# Nanobody substitutions against ribosomal protein uS8

The target is small ribosomal subunit protein uS8 from *Caldicellulosiruptor bescii*.

Target sequence: MYVIDPIADMLTRIRNANNARHEIVDIPASKMKKAIAQILLEEGFIKDYEIIDDGKNGIIRIRLKYGPNKERAITGLKRISKPGRRVYAGKDELPRVLGGLGIAIISTSKGIMTDKKARKEGVGGEVLCYVW

Starting nanobody, numbered sequentially: QVQLQESGGGLEQAGDSLRLSCAASGLTSSNFLMGWFRQAPGKEREFVAYINWSDGNTYYTNSVKGRFTISRDNAKNTVYLQMNSLKPEDTAVYYCARLDLNGDQPLVDYKMYWGQGTQVTVSS

In silico complex, binder last:
Amino acid sequence: MYVIDPIADMLTRIRNANNARHEIVDIPASKMKKAIAQILLEEGFIKDYEIIDDGKNGIIRIRLKYGPNKERAITGLKRISKPGRRVYAGKDELPRVLGGLGIAIISTSKGIMTDKKARKEGVGGEVLCYVW
Amino acid sequence: QVQLQESGGGLEQAGDSLRLSCAASGLTSSNFLMGWFRQAPGKEREFVAYINWSDGNTYYTNSVKGRFTISRDNAKNTVYLQMNSLKPEDTAVYYCARLDLNGDQPLVDYKMYWGQGTQVTVSS
Repeated sequence: MYVIDPIADMLTRIRNANNARHEIVDIPASKMKKAIAQILLEEGFIKDYEIIDDGKNGIIRIRLKYGPNKERAITGLKRISKPGRRVYAGKDELPRVLGGLGIAIISTSKGIMTDKKARKEGVGGEVLCYVW
Repeated sequence: QVQLQESGGGLEQAGDSLRLSCAASGLTSSNFLMGWFRQAPGKEREFVAYINWSDGNTYYTNSVKGRFTISRDNAKNTVYLQMNSLKPEDTAVYYCARLDLNGDQPLVDYKMYWGQGTQVTVSS
């Protein structure tokens, strides 16, 4: 199946599973999606993830995170830069999502990272998505 | 004009508890987040916890989940941060903050109000 925006597909799968309070969500793997999953783990938005060999490109299995009162660790996800309409930010124009409650995931020359890390590294790049 | 006044900072030992308070005054709407940031020496100010005033939902940075609890008293326009199981890395100036959400893009188009800060020091 052809997917026009693989990152938007990932975010939609996570959003749907998160809203339904599912324990896991499976996402077709790619290098960029693995990097996004790693950031989500490091920032505390997901419980864990693993790569499952399906004999093809692999599957990212994400374990979603909920608090004691079943509150979702992820409140929302928004695709920012899209095929056909890319969005870039310089090092001095990096967004702050809800004052730092959320993150922006930035594709930079030094790798895929959060807005906070991109400011520390002194780089800008393509604004892939917001997570909060 | 929104004014924020923190209280409750102090010196504690690792494993102890501390409760911070922040009272707000001034004209306000109900469409805001209110809570706490902190700034350790040599670091940037970082998010700690918020309450969304319109729906009461709470949010925490990962390093404080399970240890800190944010709560509010709507009648007093006051937010509280209960800080349990304190660690030396919690040492910082804690700032009360209010984030007024406006416009169609509130995720990145908002106005911040800050308190003056209260020092929390946790010794090992």

All structures and outcomes here come from computational predictions of the interface, not from measurement.

## Q105L and V108P

Against the starting parent sequence, Q105L with V108P likely loses on binding. Neither glutamine nor leucine makes steady contact at CDR3 position 105. V108 rests against target V97 and Y130, and proline gives up this packing. The neighboring L107 also loses its backbone hydrogen bond to target L98.

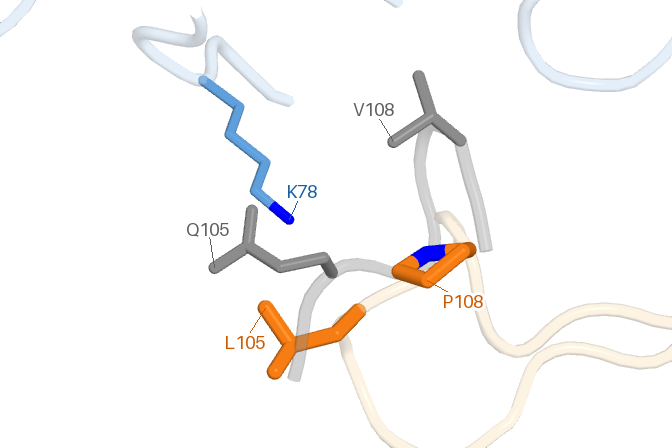
V108P and Q105L near target K78, with old side chains gray, new ones orange and the target blue. Only one of the repeated predictions is pictured each time, with dashes for its possible hydrogen bonds; the text goes by what most predictions agree on, which may be fewer bonds.

## Y59R, L99I and Y110S

The Y59R, L99I, Y110S mutant is predicted to bind far more avidly than the parent sequence. In CDR2, Y59 lies against target L101, whereas the long, flexible arginine donates hydrogen bonds to the backbone of target R72 and A73. In CDR3, I99 and S110 only graze target L98, and the hydrogen bonds from Y110 to target R96 and G99 disappear.

The nanobody shifts, bringing framework F37 onto target L101, while E44 meets target K116 and forms a salt bridge with R119. These gains may outweigh the losses, although no single substitution can be credited. This design becomes the parent sequence.

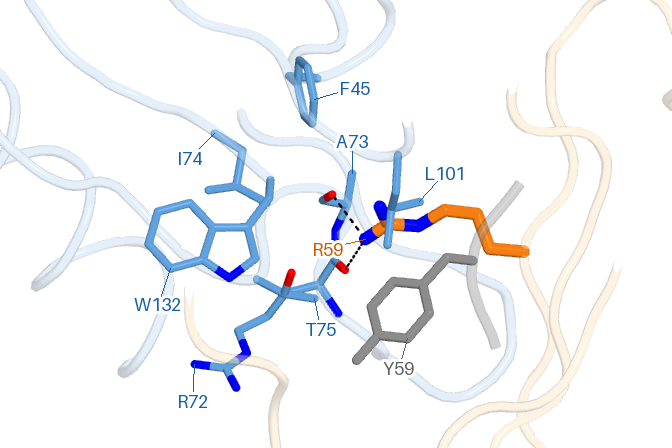
Y59R among target R72, A73, T75 and L101.

## Y50F and P106G

For Y50F with P106G, binding is expected to fall sharply. Phenylalanine preserves the CDR2 contact with target L101. In CDR3, glycine loses proline's packing against target L98 and W132 and its backbone hydrogen bond to W132. The pose shifts, perhaps because glycine makes the loop more flexible.

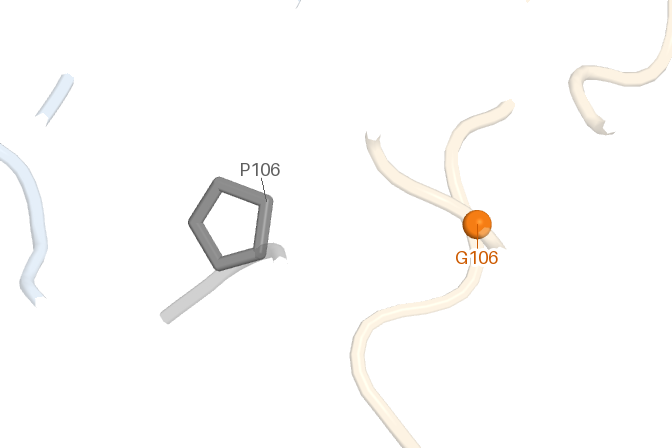
P106G, with no target residue close enough to draw.

## Y50H and R59I

Y50H with R59I gives a much looser predicted hold on the target. No reliable pose emerges, so any explanation is tentative. Histidine is more polar than tyrosine and may suit target L101 less well, while isoleucine's side chain cannot hydrogen-bond to the target backbone as arginine's does.

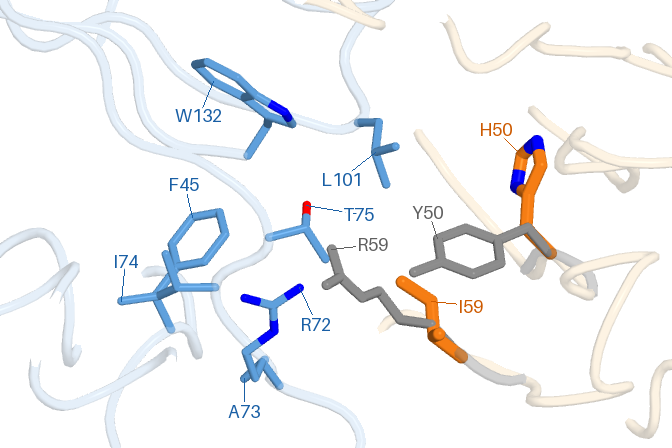
R59I and Y50H laid onto the parent pose, near target R72, A73 and L101.

## P106Y and L107I

Predicted binding strength for the P106Y, L107I variant seems far lower than for the parent sequence. Tyrosine loses proline's contacts with target L98 and W132. In a shifted pose, I107 packs against target V97, L98, Y130 and W132, but binder E44 loses its salt bridge. Better packing at one position need not improve the whole interface.

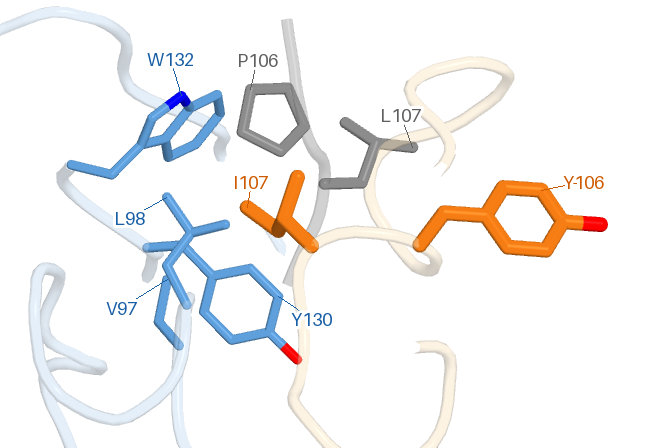
L107I and P106Y with target V97, L98, Y130 and W132.

## N57V and S110G

Against the parent sequence, N57V with S110G is predicted to lose heavily on binding. In CDR2, N57 hydrogen-bonds to target N69 and touches target E71, and nonpolar valine does neither. Glycine removes serine's faint contact with target L98 and may loosen CDR3, where P106 loses its hydrogen bond.

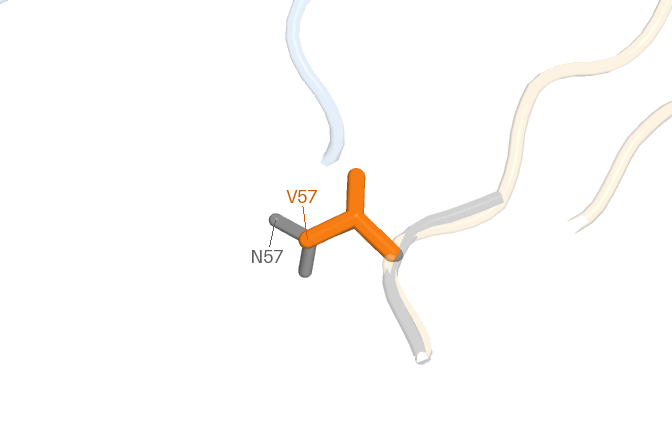
N57V, with no target residue within drawing range.

## Y50F and Q105L

The Y50F, Q105L mutant is expected to bind far less avidly than the parent sequence. F50 again retains the contact with target L101. Q105 in this parent sequence hydrogen-bonds to target R72 and leans on target T75, but leucine lacks the amide and merely brushes target K78. A position that began without steady contacts now appears to matter.

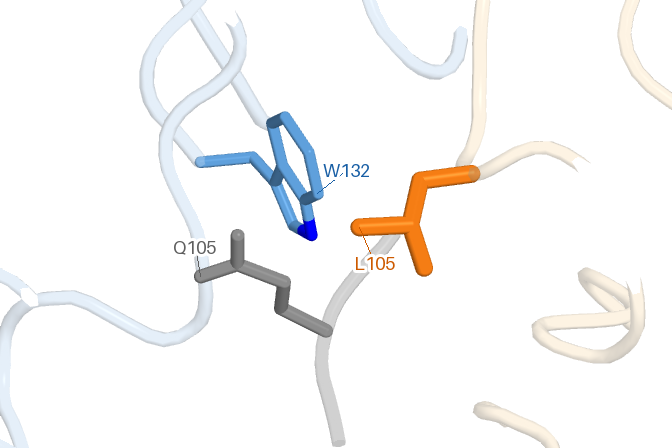
Q105L near target W132.

## Q105G and L107I

For Q105G with L107I, the model expects binding to fall steeply. Glycine has no side chain to reach target R72 or T75. I107 packs more closely against target L98, but this apparently cannot offset those losses and the broken salt bridge from binder E44.

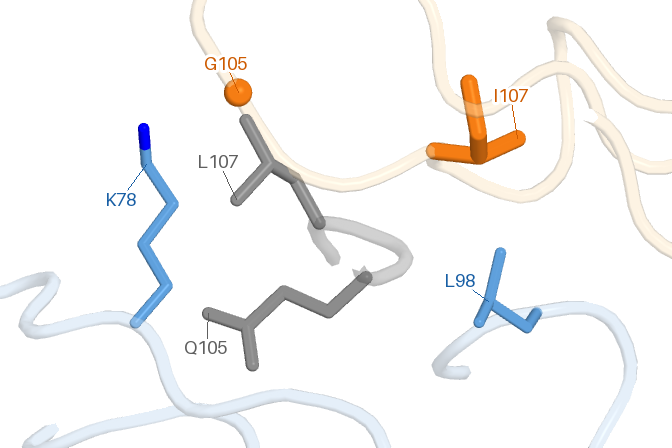
L107I and Q105G with target K78 and L98.

## L107I and V108P

L107I with V108P gives a tighter predicted hold on the target. The direct contacts scarcely explain why: residue 107 still grazes target L98 and W132, and residue 108 still lies against target Y130 and W132. Elsewhere, binder R59 gains a hydrogen bond to target T75, and P106 trades packing on target W132 for T75.

Proline may stiffen the loop in a useful shape. V108P also appears in the first, weaker design, so any benefit probably depends on its surroundings. This design becomes the parent sequence.

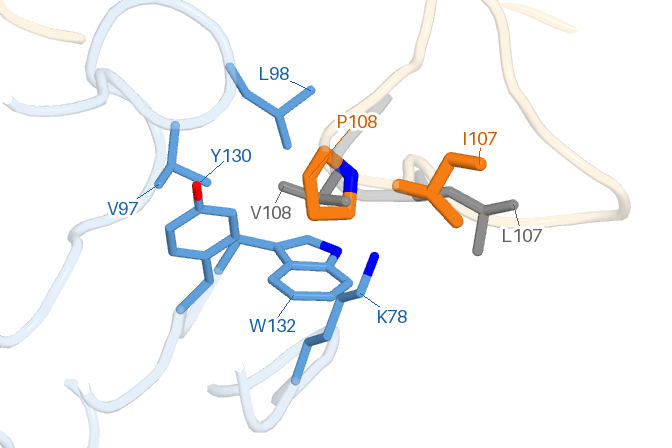
V108P and L107I beside target L98, Y130 and W132.

## P106A and S110T

Computed binding strength for the P106A, S110T variant is far lower than for the parent sequence. Alanine only skims target L98 and W132, losing the packing and backbone hydrogen bond of P106. Threonine, although larger than serine, makes no steady contact. Losing the proline ring plausibly costs both surface and loop shape.

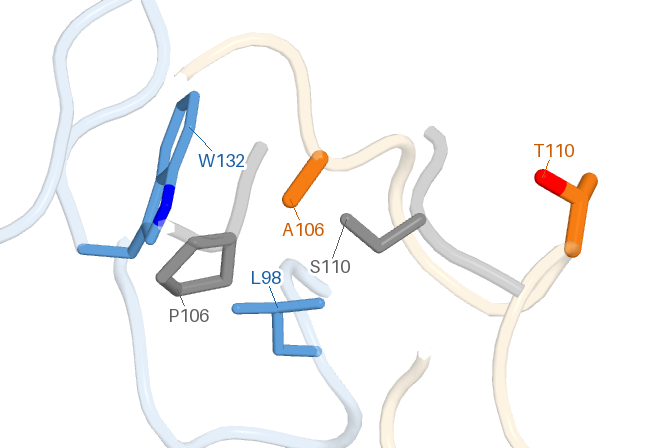
P106A and S110T with target L98 and W132.

## R59V, I107L and M112Y

Against the parent sequence, R59V with I107L and M112Y likely loses heavily on predicted binding. The variant cannot be placed with confidence. Valine cannot reproduce arginine's hydrogen bond to target T75, and rigid tyrosine may fit poorly where the flexible CDR3 methionine meets target L98 and G99.

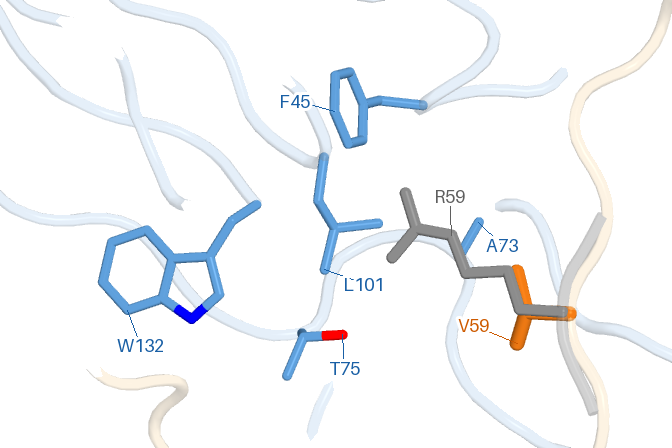
R59V laid onto the parent pose, near target A73, T75 and L101.

## Y50H and P106N

The Y50H, P106N mutant should, by prediction, bind far less avidly than the parent sequence. Histidine still reaches target L101, but asparagine leaves target T75, L98 and W132 and only brushes K78. The pose shifts, suggesting that a polar, less constrained residue is a poor replacement for this proline.

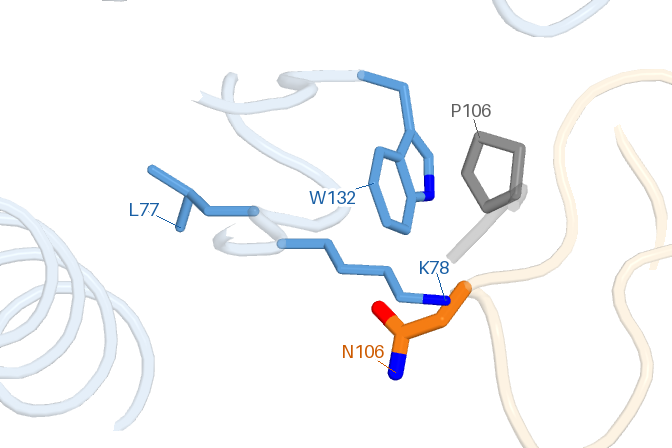
P106N near target L77, K78 and W132.

## P106R and P108L

For P106R with P108L, binding is expected to drop greatly. Leucine keeps the contacts with target Y130 and W132 and adds V97 and L98. Arginine leaves proline's site for target R15 as the nanobody moves, possibly because its charge is ill suited to the nonpolar surface around target L98.

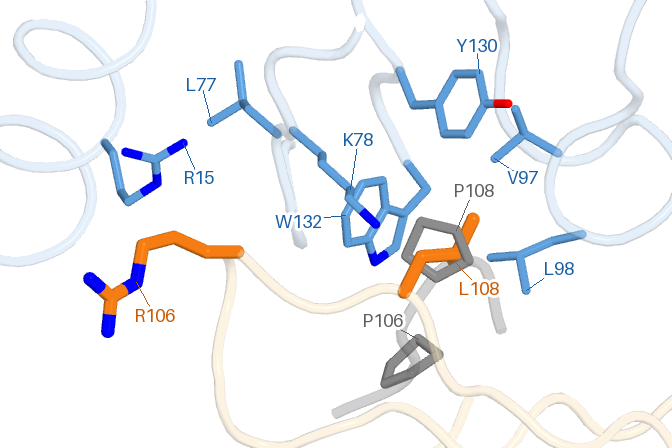
P108L and P106R with target R15, L98, Y130 and W132.

## T58N, P106F and I107V

T58N, P106F and I107V together loosen the predicted hold. CDR2 residue 58 remains marginal beside target E71, and V107 settles against target W132. Phenylalanine keeps proline's contacts and adds packing on target L101 and W132, which may explain why the decline is milder than with other P106 replacements. However, binder Q105 loses contact with target T75, and binder M112 with target G99.

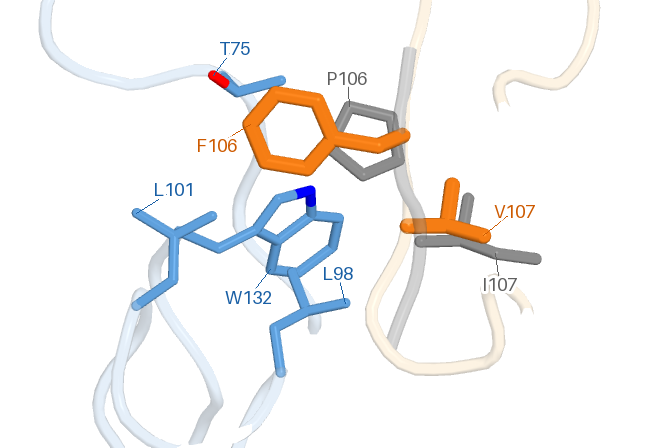
P106F and I107V with target T75, L98, L101 and W132.

## Y50E and P108N

Modelled binding strength for the Y50E, P108N variant seems far below that of the parent sequence. Its pose is uncertain. A reasonable inference is that charged glutamate and polar asparagine are poor partners for target L101, Y130 and W132, which the original rings contact.

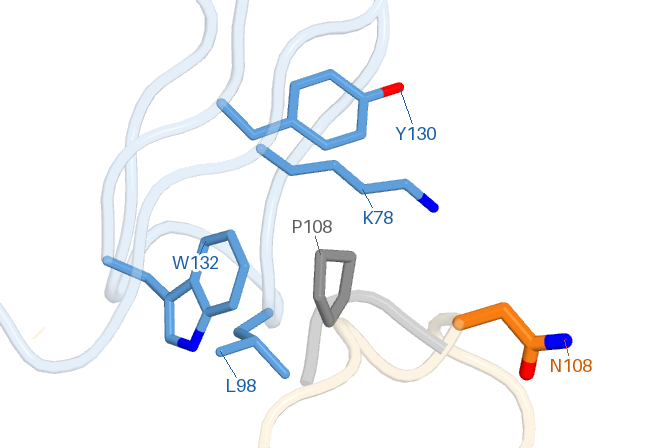
P108N laid onto the parent pose, near target Y130 and W132.

## R59Q, Q105S and P108R

Against the parent sequence, R59Q with Q105S and P108R is expected to lose by a wide margin. No dependable pose is found. The shorter Q59 and S105 may fall short of target T75 and R72, while R108 would bring bulk and charge to the target's aromatic patch.

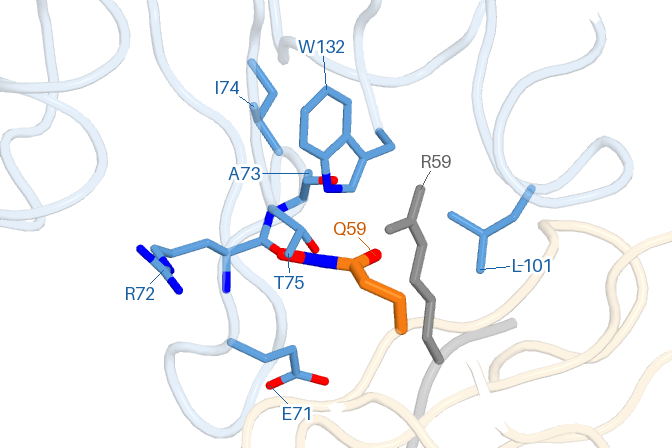
R59Q with target R72, A73 and T75.

## Q105M, P106G and I107T

For Q105M, P106G and I107T, the model expects a large fall in binding. Methionine still touches target T75 but loses the hydrogen bond to target R72. Glycine keeps the backbone hydrogen bond to target W132 but loses the ring's packing, and T107 remains peripheral. Positions 105 and 106 thus each retain only part of their role.

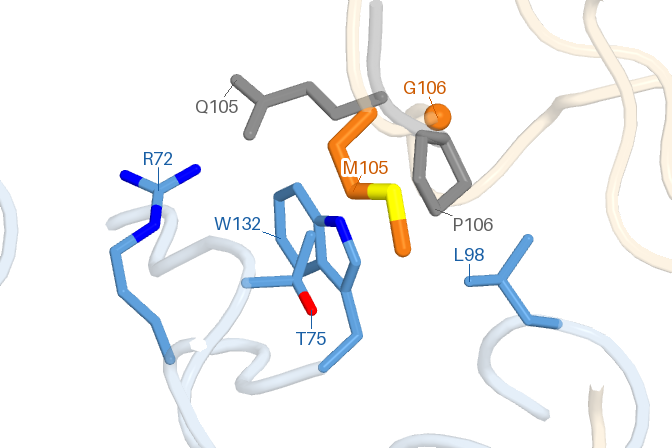
Q105M and P106G with target R72, T75, L98 and W132.

## R59Y, Q105L and P106V

R59Y, Q105L and P106V give a far looser predicted hold. Tyrosine loses arginine's hydrogen bond to target T75 and finds no steady partner. As the pose shifts, L105 moves to target K78, Y130 and W132, and V106 to target P95 and Y130. These new contacts apparently cannot replace the network around target T75.

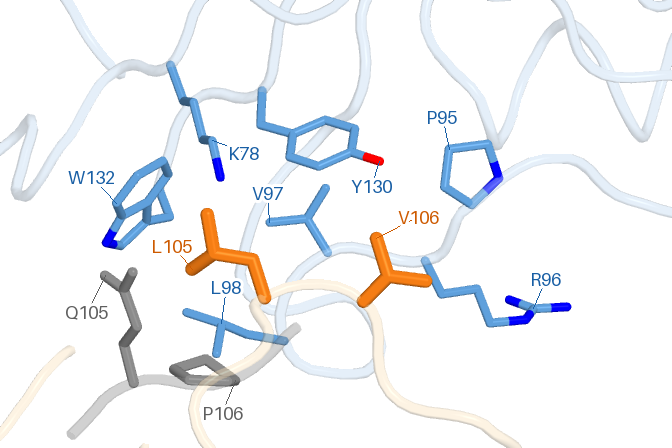
Q105L and P106V with target K78, P95, Y130 and W132.

## The design with Y59R, L99I, L107I, V108P and Y110S

The best design carries these five substitutions and is predicted to bind far better than the starting nanobody, with a confidently modelled interface.

Final sequence: QVQLQESGGGLEQAGDSLRLSCAASGLTSSNFLMGWFRQAPGKEREFVAYINWSDGNTRYTNSVKGRFTISRDNAKNTVYLQMNSLKPEDTAVYYCARIDLNGDQPIPDSKMYWGQGTQVTVSS

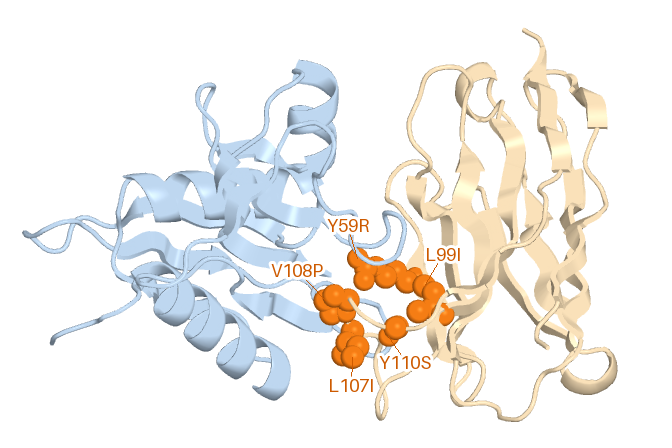
The final complex, with the target pale blue, the binder pale orange and substituted side chains as orange spheres.

The predictions favor nonpolar and aromatic side chains over the target's L98 to L101 loop and its Y130 and W132 rings. Binder F37, F47 and Y50 surround target L101, M112 and W114 cover target G99, and prolines at 106 and 108 supply compact packing. Polar partners complete the site: binder R59 hydrogen-bonds to target T75, binder Q105 to target R72, and acidic binder E44 pairs with target R96 and R119.

Every design that replaces P106 fares worse, as does every one that replaces R59 or Q105, although each carries other substitutions too. The predictions therefore favor keeping these residues, and avoiding new glycines in CDR3, polar side chains at 108, and extra packing gained at the expense of the established contacts.